Side-chain replacements in a nanobody against an RNase H type-1 domain-containing protein

The site on this RNase H type-1 domain-containing protein posed a mixed chemical problem. A strand offered backbone groups for hydrogen bonding, while the surface around it interspersed greasy side chains with charged ones, and a binder had to accommodate them all. Every structure and effect below was predicted by computer, not measured.

Target sequence: MVAYTDGASRGNPGPASIGVVIKDSQGEIVYEYARALGNQTNNYAEYSAVKKALELAVANHVTELILRSDSELMIKQMKGEYKVKSESIKQLYRDCDELRKKIKNILFEHVRREHNKRADELANLALDI

Starting nanobody: QVQLVETGGGLVQPGGSLRLSCTASGFTVSDYYMNWVRQAPGKGLEWLSGILPRSSRTYYADSVKGRFTISRDNAKNTLYLQMNSLQPDDTAVYFCAKADDLIFFRVGFRTDEFYWGQGTQVTVSS

Co-folded model of the target and the binder:
């Protein structure tokens, strides 16, 4: 199973949202999600999208997950390569870390924005409402 | 208290049409993501269509695109589903569903993020 996540904001902080796309092993979209977050930082939105994707994976008993995002910073933090310094992000990070431990095999991958288009589109839909 | 009441189901022959209605109370339908979802006998829930809050933008599953039309009457606080060109595999219980968030899903992917009506039975048979 592959999850694509995007956090969007109009300003940092500013009106923010998330988009999540879940694909099965055949590459077919099985779930699409978007939500407005109110005023938040871009990084808060990125982590909120990851948290949602992990929650969905756990609820659906996913054992093999690739999580993709165009946020290089968040991906490196989830891989343990960079530290999380912001207090507002630390709780989201801990929540994501607890959720990932419930998944047998998980991989975090940075992808270019052009390979994350649908998640970005969903996030922008939630902002325009 | 929130209520969703679906009506308009029934027996129809293949190729026929039905219009389902969902009357809401306890909330304003135009403030929420409103959806139609169905459950065929012995199968999981299938998302069919949605309409955005305070907007005329609508979305459809590929299985019903071109045959089904979602609409909303804000004055009557009512959601509609116009179903055309019905076939036997459209036989299901049809639910009106309220959500706080934008959600599209395929059969078999579990979600508990909707508030559901009681459902109305649609049967398509010759």
């Amino acid at each position: 199973m592959v999850a694509y996540t995007d956090g969007a904001s109009r300003g940092n902080p500013g009106p923010a949202s998330i988009g999540v796309v879940i694909k099965d092993s055949q590459g077919e979209i099985v779930y699409e999600y978007a939500r407005a977050l109110g005023n938040q930082t871009n990084n808060y939105a990125e982590y909120s999208a990851v948290k949602k994707a992990l929650e969905l994976a756990v609820a659906n008993h996913v054992t093999e997950l690739i999580l993709r995002s165009d946020s290089e910073l968040m991906i490196k933090q989830m891989k343990g390569e960079y530290k999380v310094k912001s207090e507002s992000i630390k709780q989201l990070y801990r929540d994501c870390d607890e959720l990932r431990k419930k998944i047998k095999n998980i991989l975090f991958e940075h992808v270019r924005r052009e390979h994350n288009k649908r998640a970005d589109e969903l996030a922008n839909l939630a902002l325009d409402i | 208290q929130v209520q969703l009441v679906e009506t308009g189901g029934g027996l129809v022959q293949p190729g026929g049409s039905l219009r389902l209605s969902c009357t809401a109370s306890g909330f304003t339908v135009s403030d929420y993501y409103m959806n139609w979802v169905r459950q065929a006998p012995g199968k999981g829930l299938e998302w069919l269509s949605g309409i955005l809050p305070r907007s005329s933008r609508t979305y459809y599953a590929d299985s019903v695109k071109g045959r089904f039309t979602i609409s909303r009457d804000n004055a009557k606080n009512t959601l509609y589903l116009q179903m055309n060109s019905l076939q036997p595999d459209d036989t299901a219980v049809y639910f009106c569903a309220k959500a706080d968030d934008l959600i599209f899903f395929r059969v078999g992917f579990r979600t508990d993020e909707f508030y559901w009506g009681q459902g109305t039975q649609v049967t398509v048979s010759s």

Numbering runs sequentially along each chain, without an antibody scheme. Each candidate carried replacements in the baseline, the best nanobody up to that point.

1. The replacement p.Arg106Lys changed a CDR3 residue that lay against target Val30 and shared a backbone hydrogen bond with it. Binding was expected to be on par with the baseline's, and arginine stayed. Lysine kept both contacts, probably because a main-chain bond depends little on the side chain.

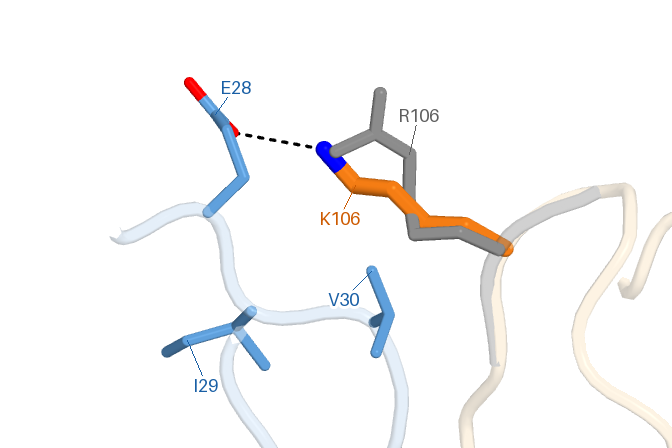
The p.Arg106Lys site, with the old side chain gray, the new one orange, and target Glu28, Ile29 and Val30 blue. Each close-up shows one of several predicted models, with close polar atoms joined by dashes; the text goes by what most predictions agree on, which may be fewer bonds.

2. In CDR3, p.Glu113Tyr removed a carboxylate that hydrogen-bonded to target Tyr31 and formed a salt bridge with Lys52. This made for a worse predicted binder. Tyrosine touched target Leu56 instead, and binder Asp101 gained a salt bridge to target Arg35, but these apparently did not repay the lost polar pairings.

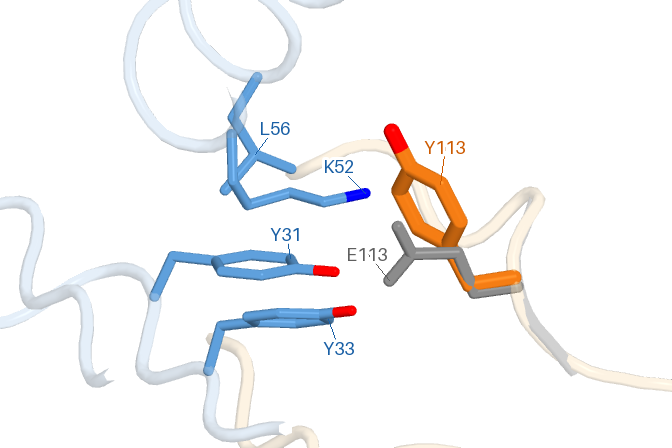
The p.Glu113Tyr site with target Tyr31, Tyr33, Lys52 and Leu56.

3. In CDR1, p.Tyr33Trp enlarged a ring that rested on target Ile129. It strengthened the modelled interaction and entered the baseline. Tryptophan itself held no steady target contact, but binder Leu102 now reached Ile129, so the benefit may have come indirectly, through the positioning of CDR3.

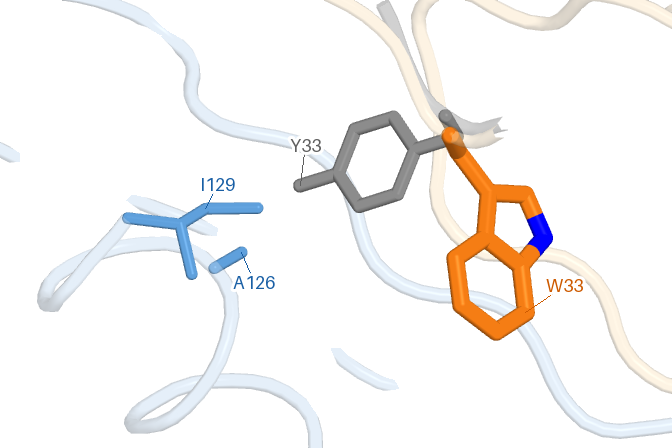
The binder's p.Tyr33Trp site with target Ala126 and Ile129.

4. With p.Phe104Glu, an acid replaced a CDR3 aromatic that leaned on target Glu32 and paired with its backbone. In silico, this looked like a severe downgrade. No reliable binding geometry emerged, although repulsion between the new carboxylate and Glu32 was a plausible cause.

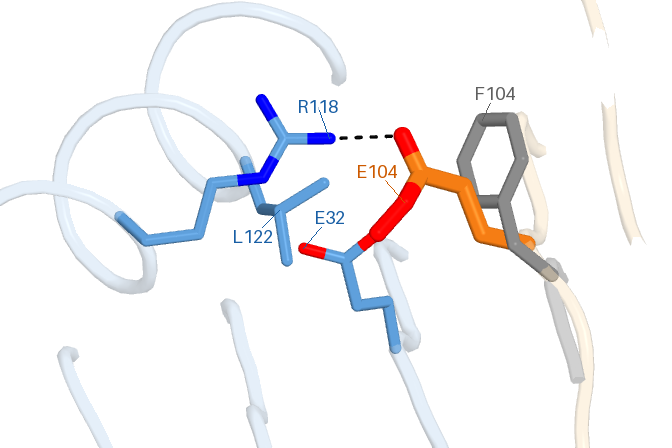
The p.Phe104Glu site with target Glu32, Arg118 and Leu122.

5. This candidate combined p.Leu52Phe and p.Tyr59Phe in CDR2, where the baseline leucine grazed target Leu125 and Ile129 and the tyrosine grazed Leu125. Binding was expected to be weaker. Both phenylalanines made fuller contact with those partners, but binder Pro53 lost Ile129. The loop may have shifted, though neither replacement could be blamed alone.

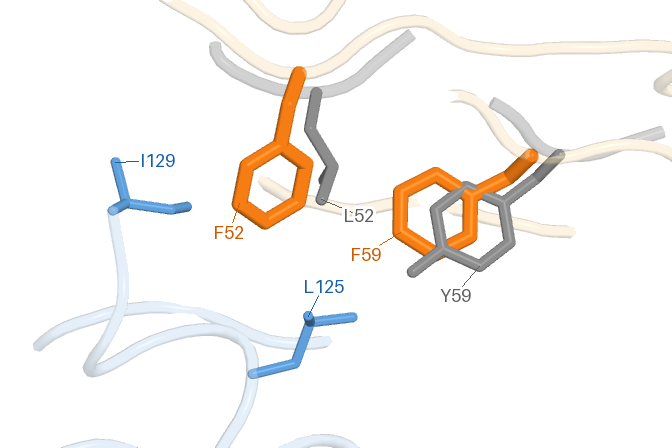
The p.Leu52Phe and p.Tyr59Phe sites with target Leu125 and Ile129.

6. The replacement p.Leu102Tyr altered a CDR3 residue that paired with the backbone of target Ala34 and nestled among Ala34, Leu125 and Ile129. It made for a much worse predicted binder. Tyrosine kept all of these and added target Ala126, so lost contacts were no explanation. Perhaps the bulky, polar-tipped ring suited this aliphatic patch poorly.

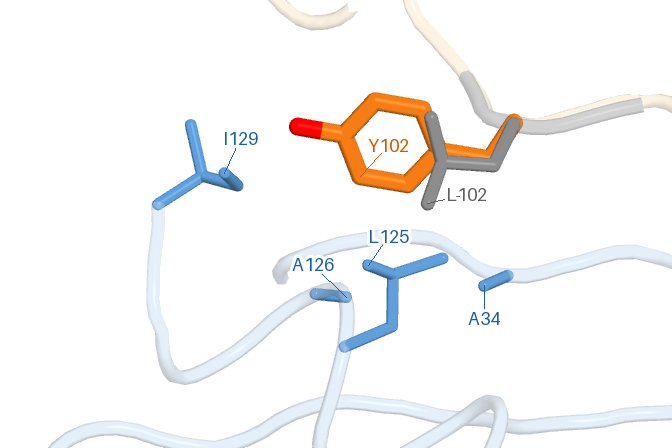
The p.Leu102Tyr site with target Ala34, Leu125, Ala126 and Ile129.

7. Next door, p.Ile103Leu moved the branch point of a side chain lying against target Tyr31 and Tyr33. It greatly weakened the computed interaction. Leucine retained only Tyr31, suggesting that spanning both rings depended on isoleucine's shape as well as its hydrophobicity.

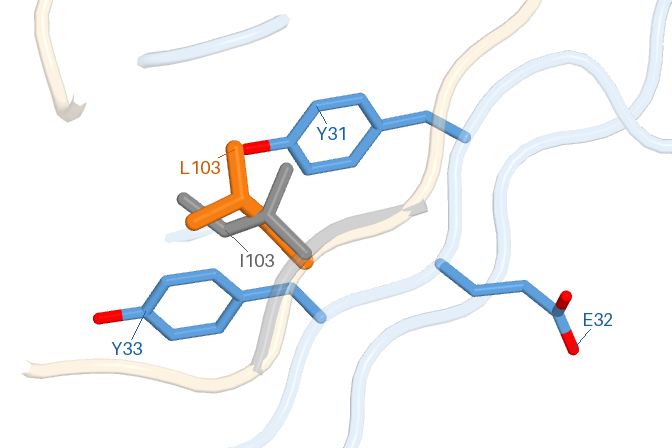
The p.Ile103Leu site with target Tyr31, Glu32 and Tyr33.

8. Together, p.Leu52Val and p.Phe104Tyr shortened a residue that brushed target Leu125 and Ile129 and added a hydroxyl to the one paired with Glu32. The prediction was a steep downgrade. The nanobody could not be placed with confidence, leaving the cause, and each replacement's share, unresolved.

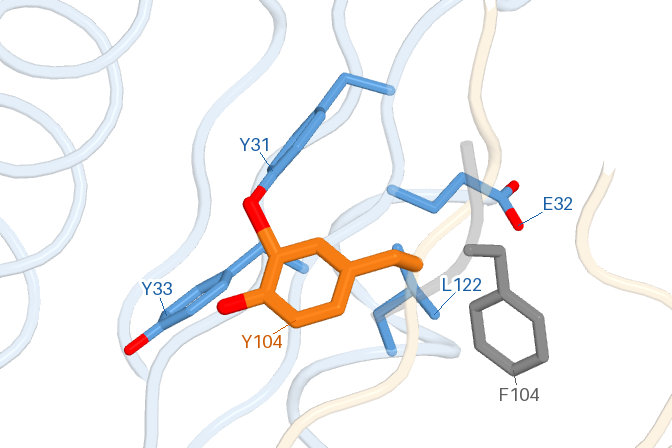
The p.Phe104Tyr site with target Tyr31, Glu32, Tyr33 and Leu122.

9. With p.Leu102Glu, a carboxylate replaced the leucine among target Ala34, Leu125 and Ile129. Expected binding was far weaker than the baseline's. There was no trustworthy complex to inspect, but stripping water from a charge against those nonpolar residues would probably have been costly.

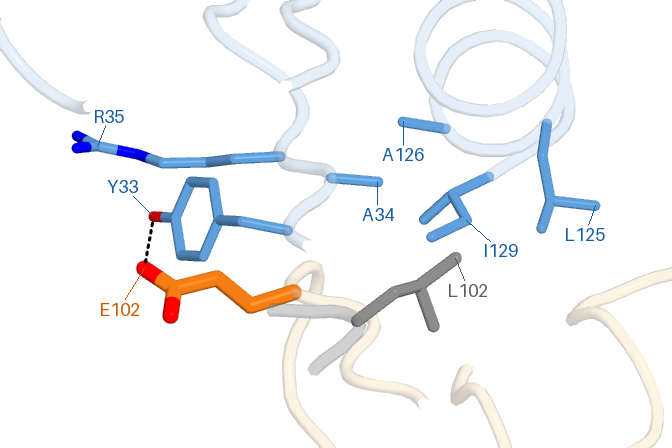
The p.Leu102Glu site with target residues including Ala34, Leu125 and Ile129.

10. This candidate carried p.Asp101Tyr and p.Gly108His in CDR3. The aspartate hydrogen-bonded to target Tyr33 and lay against it and Arg35, while the glycine skimmed Asn60. The pair made for a worse modelled binder. Tyrosine kept both neighbours without the hydrogen bond, and histidine still only skimmed Asn60. The missing bond may have mattered, but the two effects were not separated.

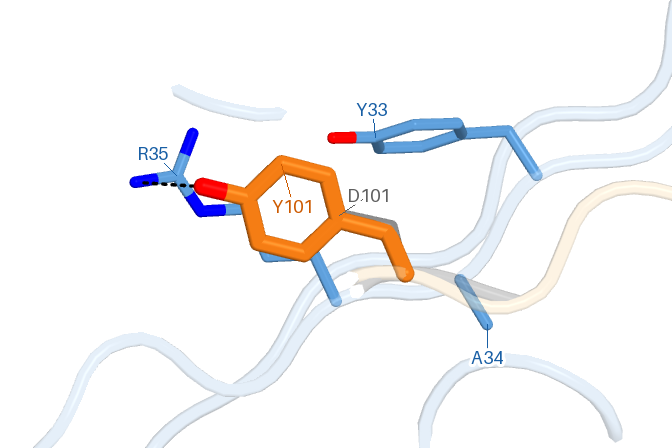
The p.Asp101Tyr site with target Tyr33, Ala34 and Arg35.

11. Here p.Leu102His changed the partner of target Ala34, and p.Phe109Ile removed a CDR3 ring touching target Ile22, Val30, Tyr31, Leu56 and Asn60. Together they sharply weakened the predicted interaction. Histidine moved to target Tyr33 and Arg35, and binder Asp101 lost that tyrosine. Binder Ile103 left Tyr31, took over the Ala34 backbone bond and met Leu125 and Ile129, while binder Ile109 missed Ile22 and Asn60. Part of the loop seemed to have slipped by one residue, though either replacement could have contributed.

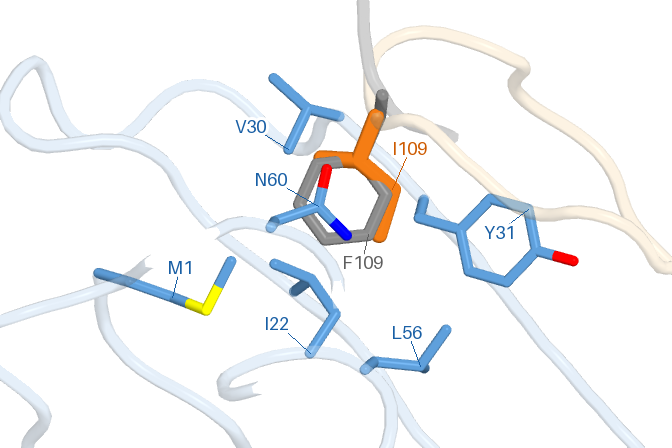
The p.Phe109Ile site with target Met1, Ile22, Val30, Tyr31, Leu56 and Asn60.

12. The replacement p.Arg110Asp reversed the charge of a CDR3 residue whose backbone hydrogen-bonded to target Asn60. In silico it looked like a wash, and it was not retained. The bond survived, suggesting that the main chain did the work here.

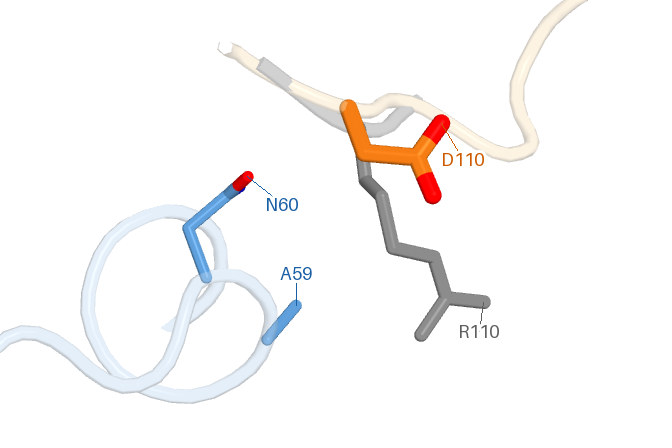
The p.Arg110Asp site with target Ala59 and Asn60.

13. This candidate joined p.Arg57Thr in CDR2 with p.Ala99Ser in CDR3. The arginine just reached target Leu125, and the alanine had no stable target contact. Binding was expected to be stronger, and both replacements entered the baseline. Neither new residue steadily touched the target, so the contacts showed neither why the pair helped nor which one mattered.

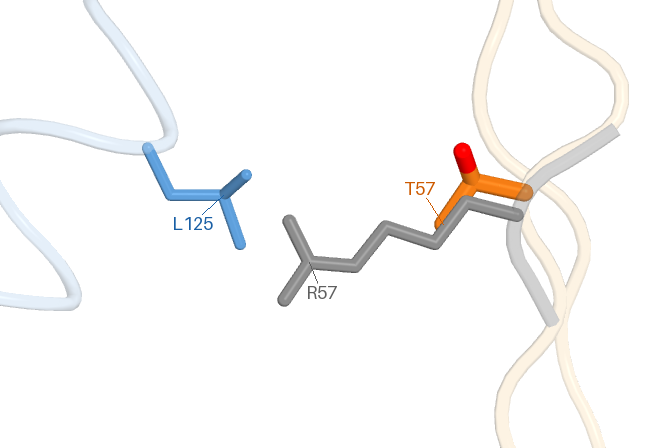
The p.Arg57Thr site with target Leu125.

14. In CDR2, p.Arg54Asn shortened and neutralized a residue in marginal contact with target Ile129. It made for a worse predicted binder. Asparagine had no persistent target contact, but losing so light a touch was at best a partial explanation.

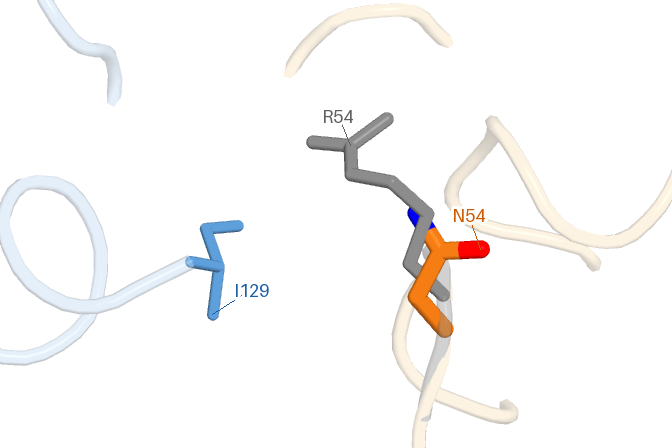
The p.Arg54Asn site with target Ile129.

15. With p.Tyr59Met, a flexible thioether replaced the CDR2 ring that grazed target Leu125. It greatly weakened the modelled interaction. Methionine grazed Leu125 too, but binder Thr111 lost the hydrogen bond and close contact it had with target Tyr31 in the baseline. The binder's tyrosine may therefore have helped to support CDR3.

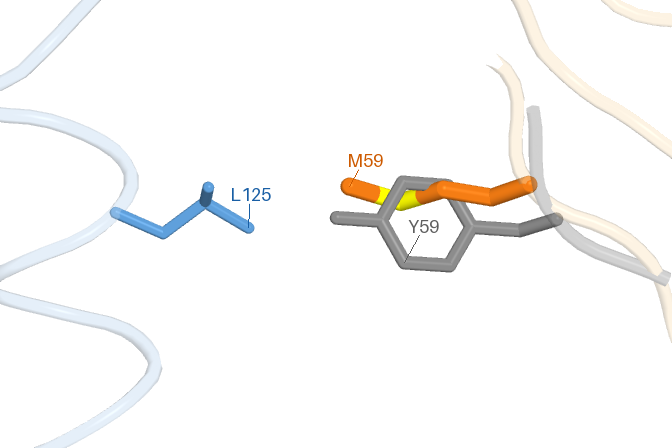
The p.Tyr59Met site with target Leu125.

16. The replacement p.Asp101Gln put a longer, neutral amide where aspartate hydrogen-bonded to target Tyr33 and touched Arg35. Computationally, it looked like a downgrade. Glutamine preserved those contacts, but binder Thr111 lost its hydrogen bond to target Tyr31. A preference for a short acid near Arg35 would fit both this result and the earlier tyrosine candidate.

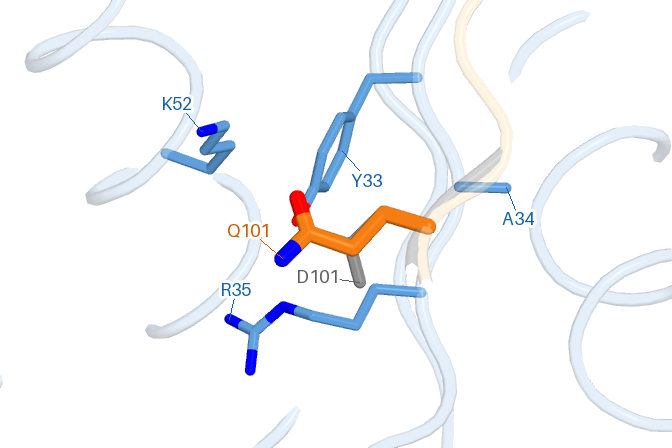
The p.Asp101Gln site with target Tyr33, Ala34, Arg35 and Lys52.

17. With p.Leu102Ile, an isomer replaced the leucine against target Ala34, Leu125 and Ile129. Expected binding was stronger, and the replacement was kept. Isoleucine held the backbone bond and the Ala34 and Ile129 contacts, while Leu125 passed to binder Leu52. Its β-branched shape probably suited the extended backbone while keeping the patch aliphatic.

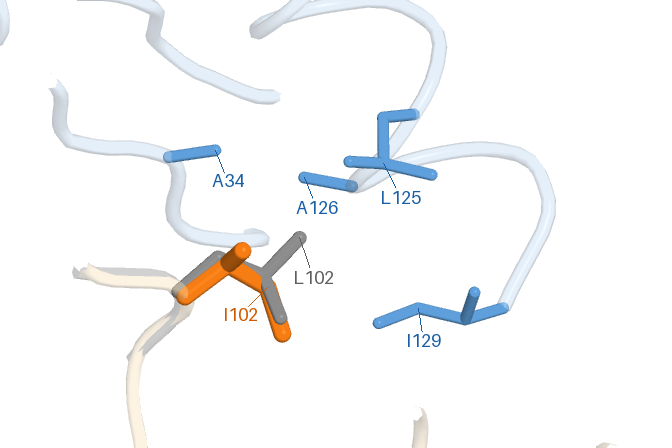
The p.Leu102Ile site with target Ala34, Leu125, Ala126 and Ile129.

The best design carried p.Tyr33Trp, p.Arg57Thr, p.Ala99Ser and p.Leu102Ile. Its predicted binding was far better than the starting nanobody's, and its interface was modelled with confidence.

Final nanobody: QVQLVETGGGLVQPGGSLRLSCTASGFTVSDYWMNWVRQAPGKGLEWLSGILPRSSTTYYADSVKGRFTISRDNAKNTLYLQMNSLQPDDTAVYFCAKSDDIIFFRVGFRTDEFYWGQGTQVTVSS

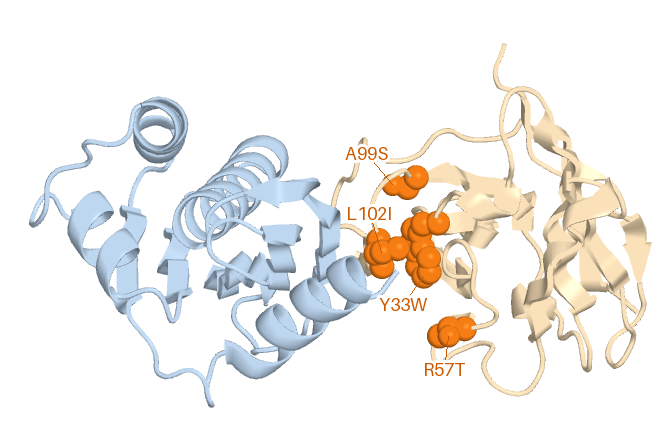
The final complex, with the target pale blue, the binder pale orange, and side chains differing from the start as orange spheres.

The predictions favored a CDR3 laid along the target strand, with binder residues 102, 104 and 106 bonded backbone to backbone with target Ala34, Glu32 and Val30. Within that loop they preferred an aliphatic residue at 102, ideally isoleucine, another isoleucine at 103 across the two target tyrosines, and phenylalanine at 104. Acids were favored at 101 and 113, near target Arg35 and Lys52. Binder Phe109 covered a broad, largely nonpolar patch, although it was never varied alone, while 106 and 110 each tolerated the one replacement tried.

Outside CDR3, the predictions favored binder Trp33, Arg54 and Tyr59 despite their scant target contact, with Leu52 and Pro53 covering the surface around target Ile129. Binder Thr57 was supported only in combination with Ser99. The changes to avoid were glutamate at 102 or 104, tyrosine at 102, leucine at 103, methionine at 59 and loss of either acid. Added contacts alone were no assurance of better predicted binding.